# Fitting a helical minibinder to a TonB C-terminal domain

A lysine stood out at this binding site, reaching from a target loop into a cluster of polar and acidic side chains on the binder. It belonged to a TonB C-terminal domain-containing protein from Flavobacterium, and its partner was a 63-residue minibinder. All structures and outcomes described here are computed predictions, unverified by measurement.

Target: MLITTISFAQTESQVNREETRTVEDKMEATQRIVDYENEIFRDGSIEINPEYPGGPEAVDTYLKKKIKVSKEELEKQGNKKIYAQFVIEKNGSLSDIKVLNSSSTELSEEFTKALKKMPKWKPAKQNNQIVRSSYILVFKPNTN

Starting binder: SLSEPSMRYLMHRIKNLYDRMMQLAGGGIPSLDLIRSFLEDMEFVYKQTERENEEEERRRRQQ

Structure prediction before any mutation:
Amino acid sequence: MLITTISFAQTESQVNREETRTVEDKMEATQRIVDYENEIFRDGSIEINPEYPGGPEAVDTYLKKKIKVSKEELEKQGNKKIYAQFVIEKNGSLSDIKVLNSSSTELSEEFTKALKKMPKWKPAKQNNQIVRSSYILVFKPNTN
Amino acid sequence: SLSEPSMRYLMHRIKNLYDRMMQLAGGGIPSLDLIRSFLEDMEFVYKQTERENEEEERRRRQQ
């Protein structure tokens, strides 16, 4: 479904018109998902998302600084994003780290090493209590 | 299709990605490039959640 929509023709003028309409439709659907989730959790069950100090920009800055791989390994990754899945523990440390969509073992190991050394995250809260939560992190190694 | 636990997990992942997009937009309207990037991420997590769900179902059938 979403994949088919993303694969539309890439001519500049056609892409701009179709992409704008398609994006509006997808944003409306996404907003409904978020609204539904907020309705479920508004009534006295409080869920506060986990957060890295400084937000996603600080995450990106940290990873670009800490992941050290050869130019060859970065070129193998190309424009592909790397995803990391992990648990944010009650004390803010990360566990159960799994790296996805990496082009090489070296890149995966450097990403995992960087995640293990991250400053502590603010953990999630539910019902005014700190809880363990899963998280998915996105990183593009070949952008500024 | 996805089991109910897998669907909740997918919704959680989507919310993480949506919140990231909104933070990067700085409280304003996300740019088209930012939205496109979010949609790519949604596609990835949907496929990953599907794969994980199929692996779990396969393990159950083999028990």

The binder's first helix lay along the target strand from Ser134 to Ile136 and reached target Pro56. Its second helix met that lysine, Lys81, along with target Tyr83 and Leu100. Each trial altered the running best, initially the starting design.

## The faces of the two helices

Taken as a pair, Asp41Ser/Glu43Asn appeared to strongly disfavor binding in the model. Binder Asp41 had formed a salt bridge with target Lys81 and a hydrogen bond to target Tyr83, while binder Glu43 had no steady partner. The variant could not be placed reliably. Serine's lack of charge and reach is a plausible cause, though neither substitution was tested alone.

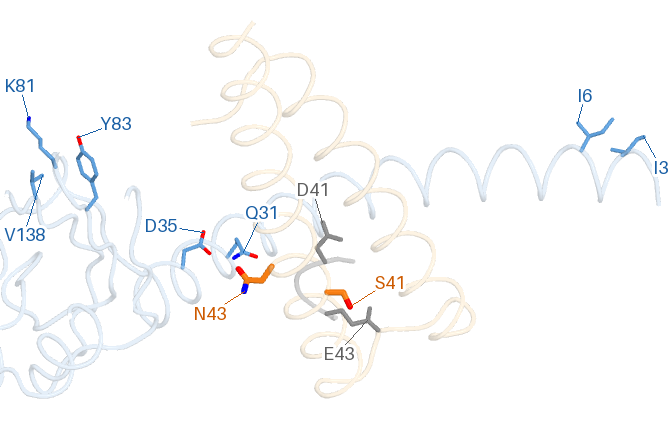
Asp41Ser/Glu43Asn, with old side chains in gray, new ones in orange, and target residues including Lys81, Tyr83 and Val138 in blue. Each close-up shows one of several predicted models, with close polar atoms joined by dashes; the text follows the consensus of the predictions, so the two can differ.

Asn16Phe was predicted to render the binder far less potent. The asparagine had rested against target Tyr135, and with phenylalanine no dependable arrangement emerged. A rigid, nonpolar ring may fit poorly so close to the strand.

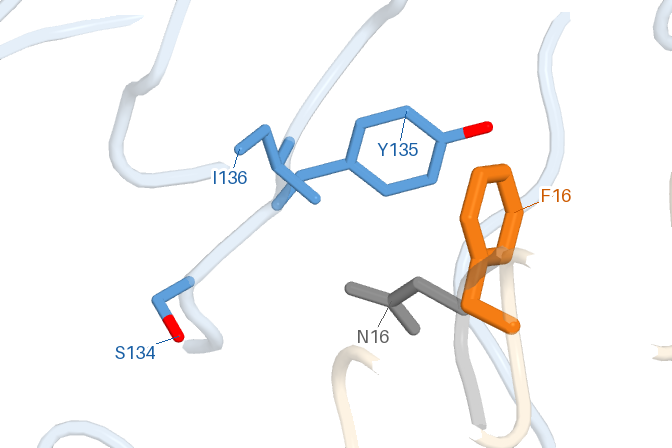
Asn16Phe beside target Ser134, Tyr135 and Ile136.

With Gln23Phe/Phe44Met applied, predicted binding was greatly reduced. Binder Gln23 had touched target Pro56, and binder Phe44 had covered target Tyr83, Leu100 and Asn101. The variant's position was uncertain, perhaps because flexible methionine replaced a flat packing surface, or because the new ring crowded the proline.

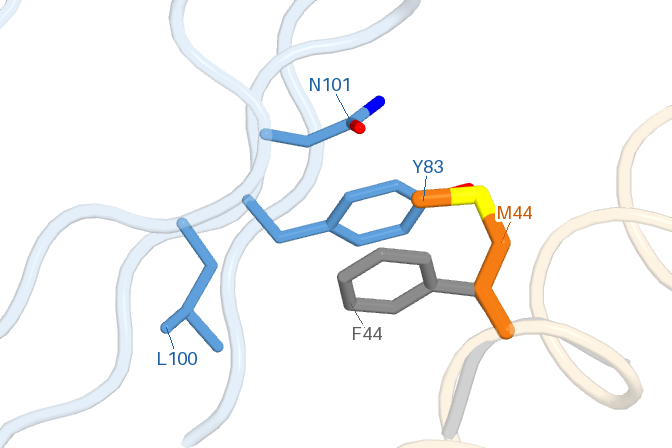
Phe44Met overlaid on the earlier pose, with target Tyr83, Leu100 and Asn101.

Variant Asp41Val/Phe44Asp showed a large loss in computed affinity and had no clear binding mode. Valine cannot pair with target Lys81, and aspartate put a charge where a ring had met target Tyr83 and Leu100. Either mismatch could have been responsible.

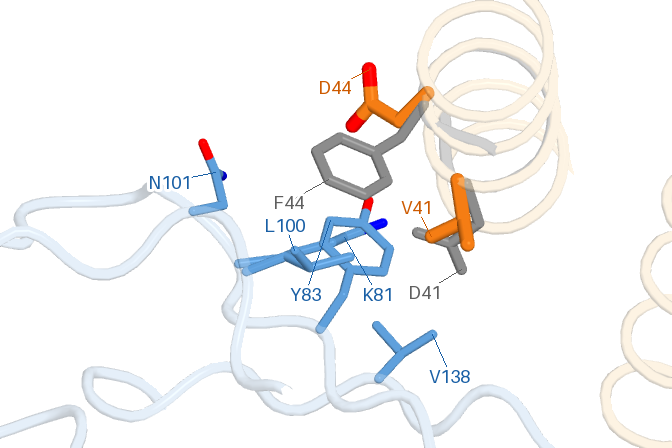
Asp41Val/Phe44Asp overlaid on the earlier pose, with target Lys81, Tyr83 and Leu100.

## Around the rim

Within the binding region, Arg13Pro/Leu32Tyr disfavored modelled binding. Proline kept the arginine's contact with target Ile136 but lost its hydrogen bond to target Gln85, while tyrosine only grazed target Val23, where leucine had nestled. The binder shifted, losing the hydrogen bond from its His12 to the backbone of target Ser134. Proline's tendency to distort helices may have contributed.

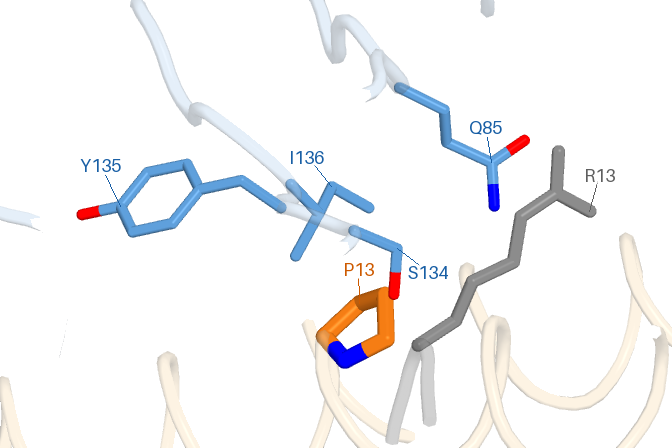
Arg13Pro beside target Gln85, Ser134, Tyr135 and Ile136.

Benchmarked against the running best, Gln48Phe/Glu52Lys ranked far lower for predicted binding. Binder Gln48 had leaned on target Leu100, and binder Glu52 had just brushed target Gln85. The variant gave no trustworthy complex, and those modest contacts do not explain why.

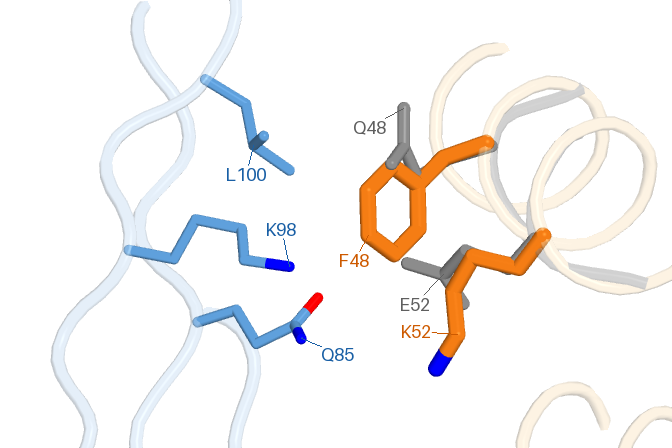
Gln48Phe/Glu52Lys overlaid on the earlier pose, with target Gln85, Lys98 and Leu100.

Taken together, Arg36Lys/Glu52Ala appeared to weaken computed binding sharply. Binder Arg36 had formed a salt bridge with target Glu19, and lysine keeps the necessary charge, yet the variant's placement was unresolved. This trial and the previous one both removed binder Glu52, but neither isolated its role.

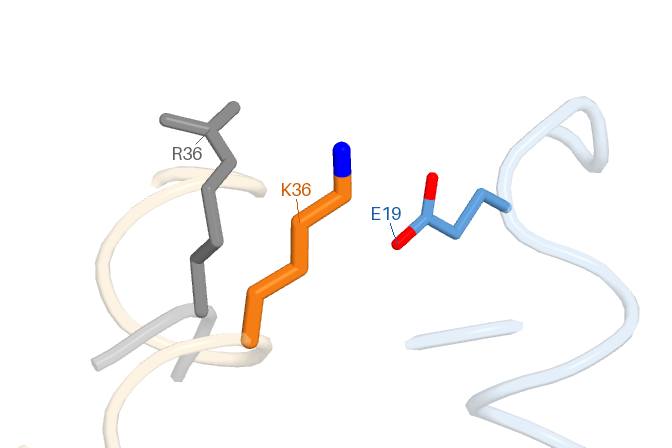
Arg36Lys beside target Glu19.

Tyr18Phe/Phe38Lys rendered the binder much less potent in the prediction, leaving no reliable fit. Binder Tyr18 lost the hydroxyl available for its hydrogen bond to target Gln31, and a charged chain replaced the ring lying against target Thr30. Either loss might have loosened this patch.

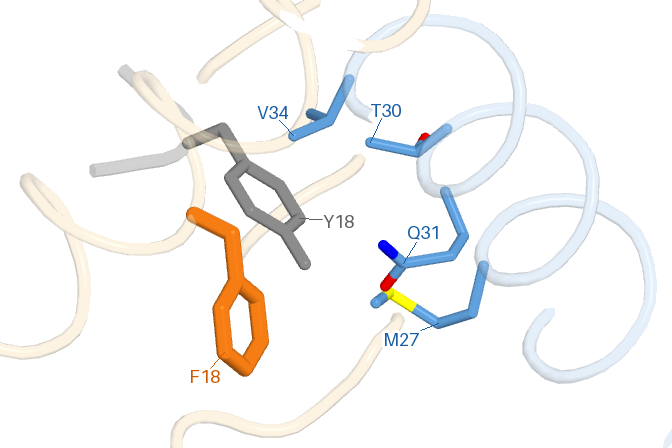
Tyr18Phe overlaid on the earlier pose, with target Met27, Thr30, Gln31 and Val34.

## The strands and the neighboring lysines

With His12Tyr/Asp41Met applied, binding was expected to fall steeply. Binder His12 had hydrogen-bonded to the backbone of target Ser134, and methionine could not replace aspartate's polar links to target Lys81 and Tyr83. No convincing complex formed, possibly because both helices were disturbed at once.

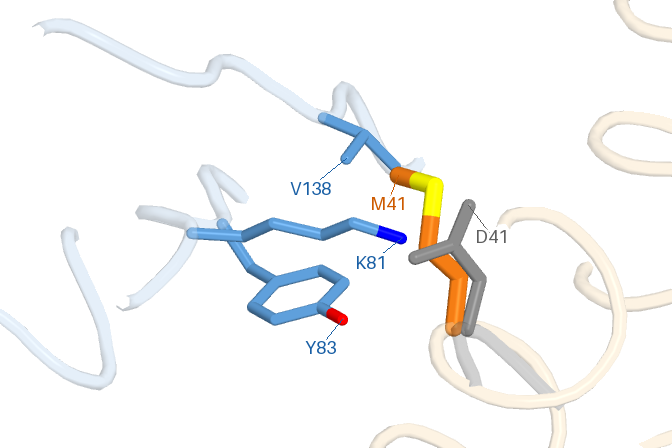
Asp41Met overlaid on the earlier pose, with target Lys81, Tyr83 and Val138.

Variant Phe44Leu/Val45Asp suffered a large loss in predicted affinity, and its docking was uncertain. Leucine offers less surface than phenylalanine to target Tyr83 and Leu100, while aspartate brought charge to a position that had touched target Ile136. Burying an unpaired acid there would probably be costly.

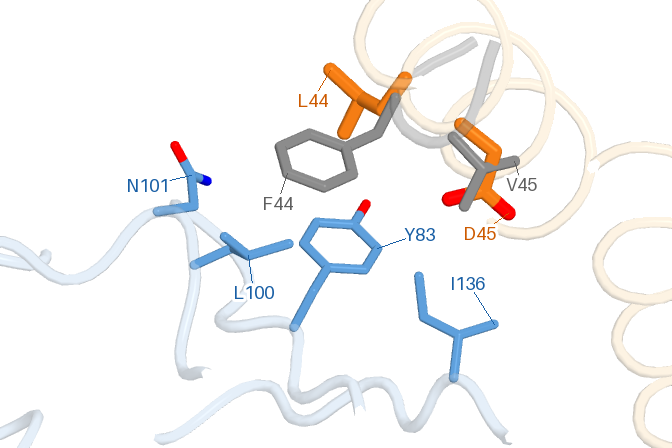
Phe44Leu/Val45Asp overlaid on the earlier pose, with target Tyr83, Leu100, Asn101 and Ile136.

Ser37Asp, within the binder's second helix, favored predicted binding and became the running best. Serine had hydrogen-bonded to target Lys81 through both backbone and side chain. Aspartate kept the backbone bond and formed salt bridges with target Lys81 and Lys140, suggesting that an acid suited this positive patch.

The binder also moved. Its Tyr9 and His12 gained contacts with the target loop around Arg42, while its Met11, Lys15 and Tyr18 lost interactions with target Tyr36, Glu37 and Gln31, respectively. The gain may therefore have involved more than charge pairing.

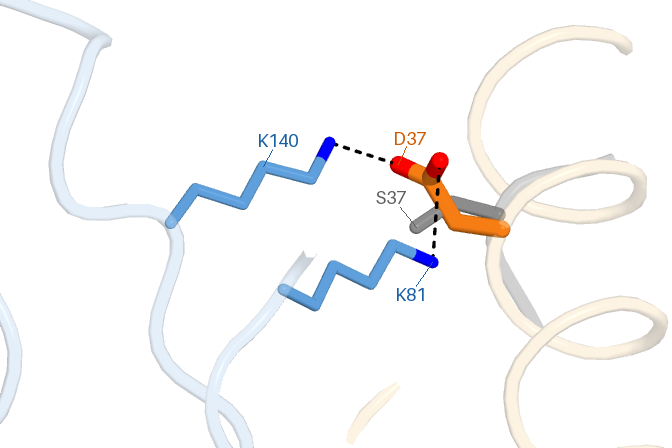
Ser37Asp beside target Lys81 and Lys140.

## The target helix at Pro56 and Asp60

Compared with the running best, now carrying Asp37, Leu24Arg ranked far lower for computed binding. Leucine had sat against target Pro56, but arginine found no lasting partner. The binder shifted, and its Tyr9 and His12 lost touch with target Arg42 and Asp43, respectively. In this setting, nonpolar packing seems to have been surrendered for nothing.

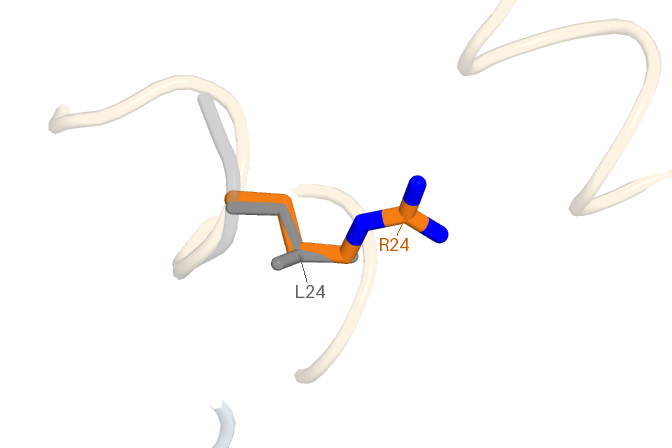
Leu24Arg with the old binder overlaid on the new pose and no target residue near enough to draw.

Taken as a pair, Lys15Arg/Leu24Arg appeared to disfavor modelled binding. Binder position 15 traded a hydrogen bond to target Asn49 for one to the backbone of target Ile46. This time binder Arg24 stayed against target Pro56 and formed a salt bridge with target Asp60. These reasonable-looking contacts do not account for the decline.

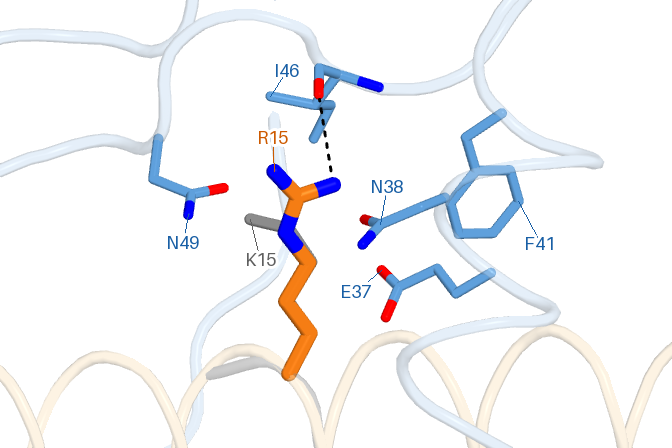
Lys15Arg with the old binder overlaid on the new pose, near target Phe41, Ile46 and Asn49.

Arg20Gln/Leu24Arg was predicted to render the binder more potent, and both substitutions were carried forward. Binder Arg20 had only skimmed the target, whereas glutamine lay against target Tyr135 and hydrogen-bonded to it and to the backbone of target Ile136. Binder Arg24 again met target Pro56 and paired with Asp60.

Since Leu24Arg alone had fared badly, Gln20 made the difference in that background. It may have steadied the helix against the strand, or relieved repulsion between arginines a helical turn apart. Whether Arg24 itself added anything remained untested.

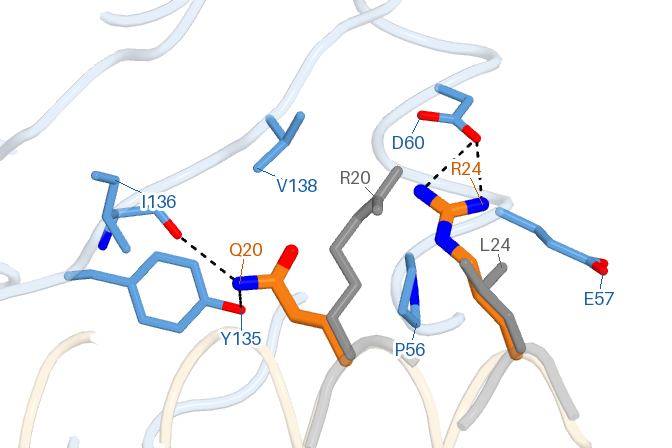
Arg20Gln/Leu24Arg beside target Pro56, Asp60, Tyr135 and Ile136.

## The strand from Ser134 to Ile136

With Arg13Trp/Asn16Gln applied, predicted binding was enhanced, and the pair joined the running best. Tryptophan gave up arginine's hydrogen bond to target Gln85 but spread across target Gln85, Ser134, Tyr135 and Ile136. Glutamine preserved asparagine's contact with Tyr135 and its bond to the Ile136 backbone, while also reaching the backbone of Ser134.

Elsewhere, binder Glu52 gained a salt bridge with target Lys98, and binder Lys15 lost its bond to target Asn49. Broader packing and a longer amide both seem helpful, but their contributions could not be separated.

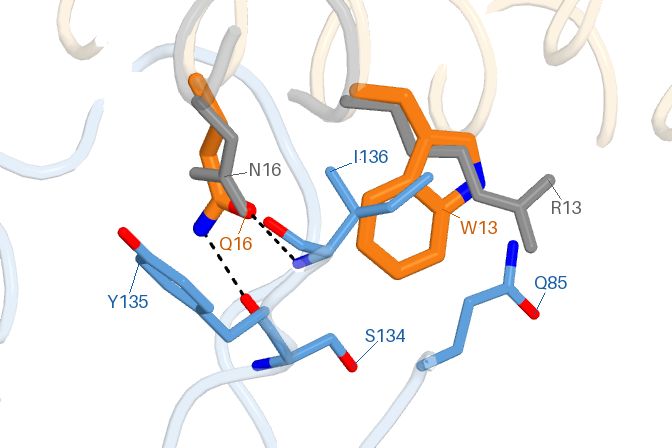
Arg13Trp/Asn16Gln beside target Gln85, Ser134, Tyr135 and Ile136.

## The loops at Asn49 and Lys81

Variant Asp19Leu/Asp41Ala showed a large drop in computed affinity. Leucine scarcely reached target Asn49, to which aspartate had hydrogen-bonded. Alanine still touched target Tyr83 but lost the hydrogen bond to it and the salt bridge to target Lys81. The binder slid, and its Gln16 released the strand's backbone, suggesting that one or both acids had helped hold it in register.

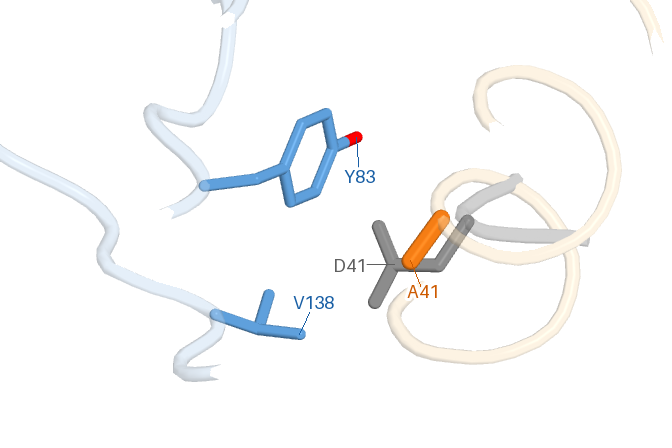
Asp41Ala with the old binder overlaid on the new pose, near target Tyr83 and Val138.

Asp37Ser, within the second helix, had a roughly neutral influence on predicted binding, so the running best kept Asp37. Serine retained the backbone bond to target Lys81 and replaced the salt bridges to target Lys81 and Lys140 with a hydrogen bond to Lys81. The charge that had helped earlier may have become dispensable once the first helix was better seated.

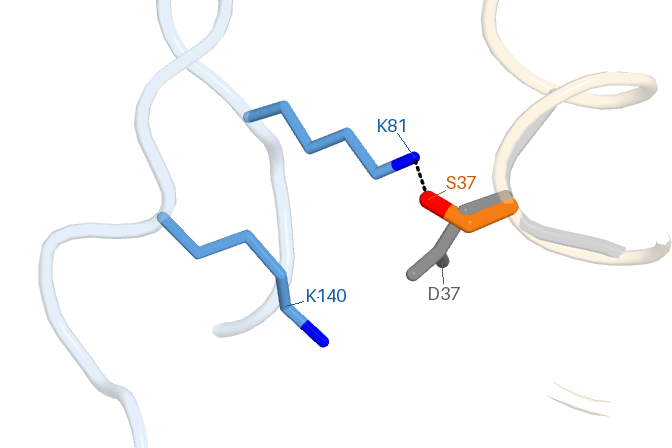
Asp37Ser beside target Lys81 and Lys140.

## The whole interface

The overall best design carried Arg13Trp/Asn16Gln/Arg20Gln/Leu24Arg/Ser37Asp and ranked far above the start for predicted binding, with a confidently modelled interface.

Final binder: SLSEPSMRYLMHWIKQLYDQMMQRAGGGIPSLDLIRDFLEDMEFVYKQTERENEEEERRRRQQ

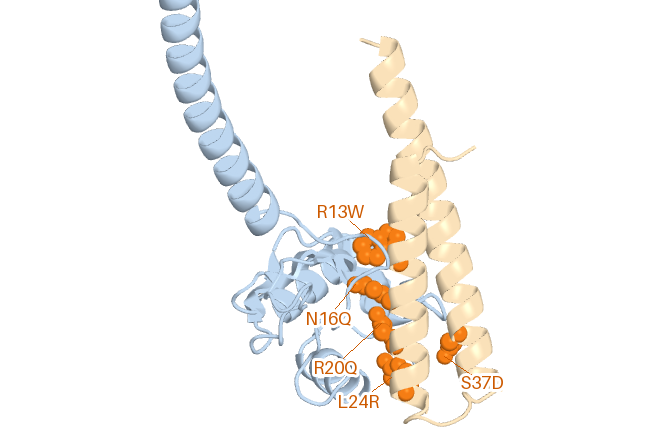
The final complex, with the target in pale blue, the binder in pale orange, and side chains that differ from the start as orange spheres.

On the binder's first helix, the predictions favored a broad aromatic at position 13 together with glutamines at 16 and 20, covering the target's Ser134 to Ile136 strand and bonding to its backbone. Arginine at binder position 24 could span target Pro56 and Asp60, but was favored only alongside Gln20.

On the second helix, they favored keeping Asp41 for target Lys81 and Tyr83, and Phe44 for the patch around target Leu100. Every variant that changed either fared far worse, although each carried another substitution too. Binder position 37 accepted aspartate or serine in the final setting.

The predictions argued against a bulky ring at binder position 16 and, less directly, against proline at 13, acids at 44 or 45, and removing Glu52. Overall, they favored amides facing the target's backbone, acids facing its lysines, and aromatic rings lying across its strands.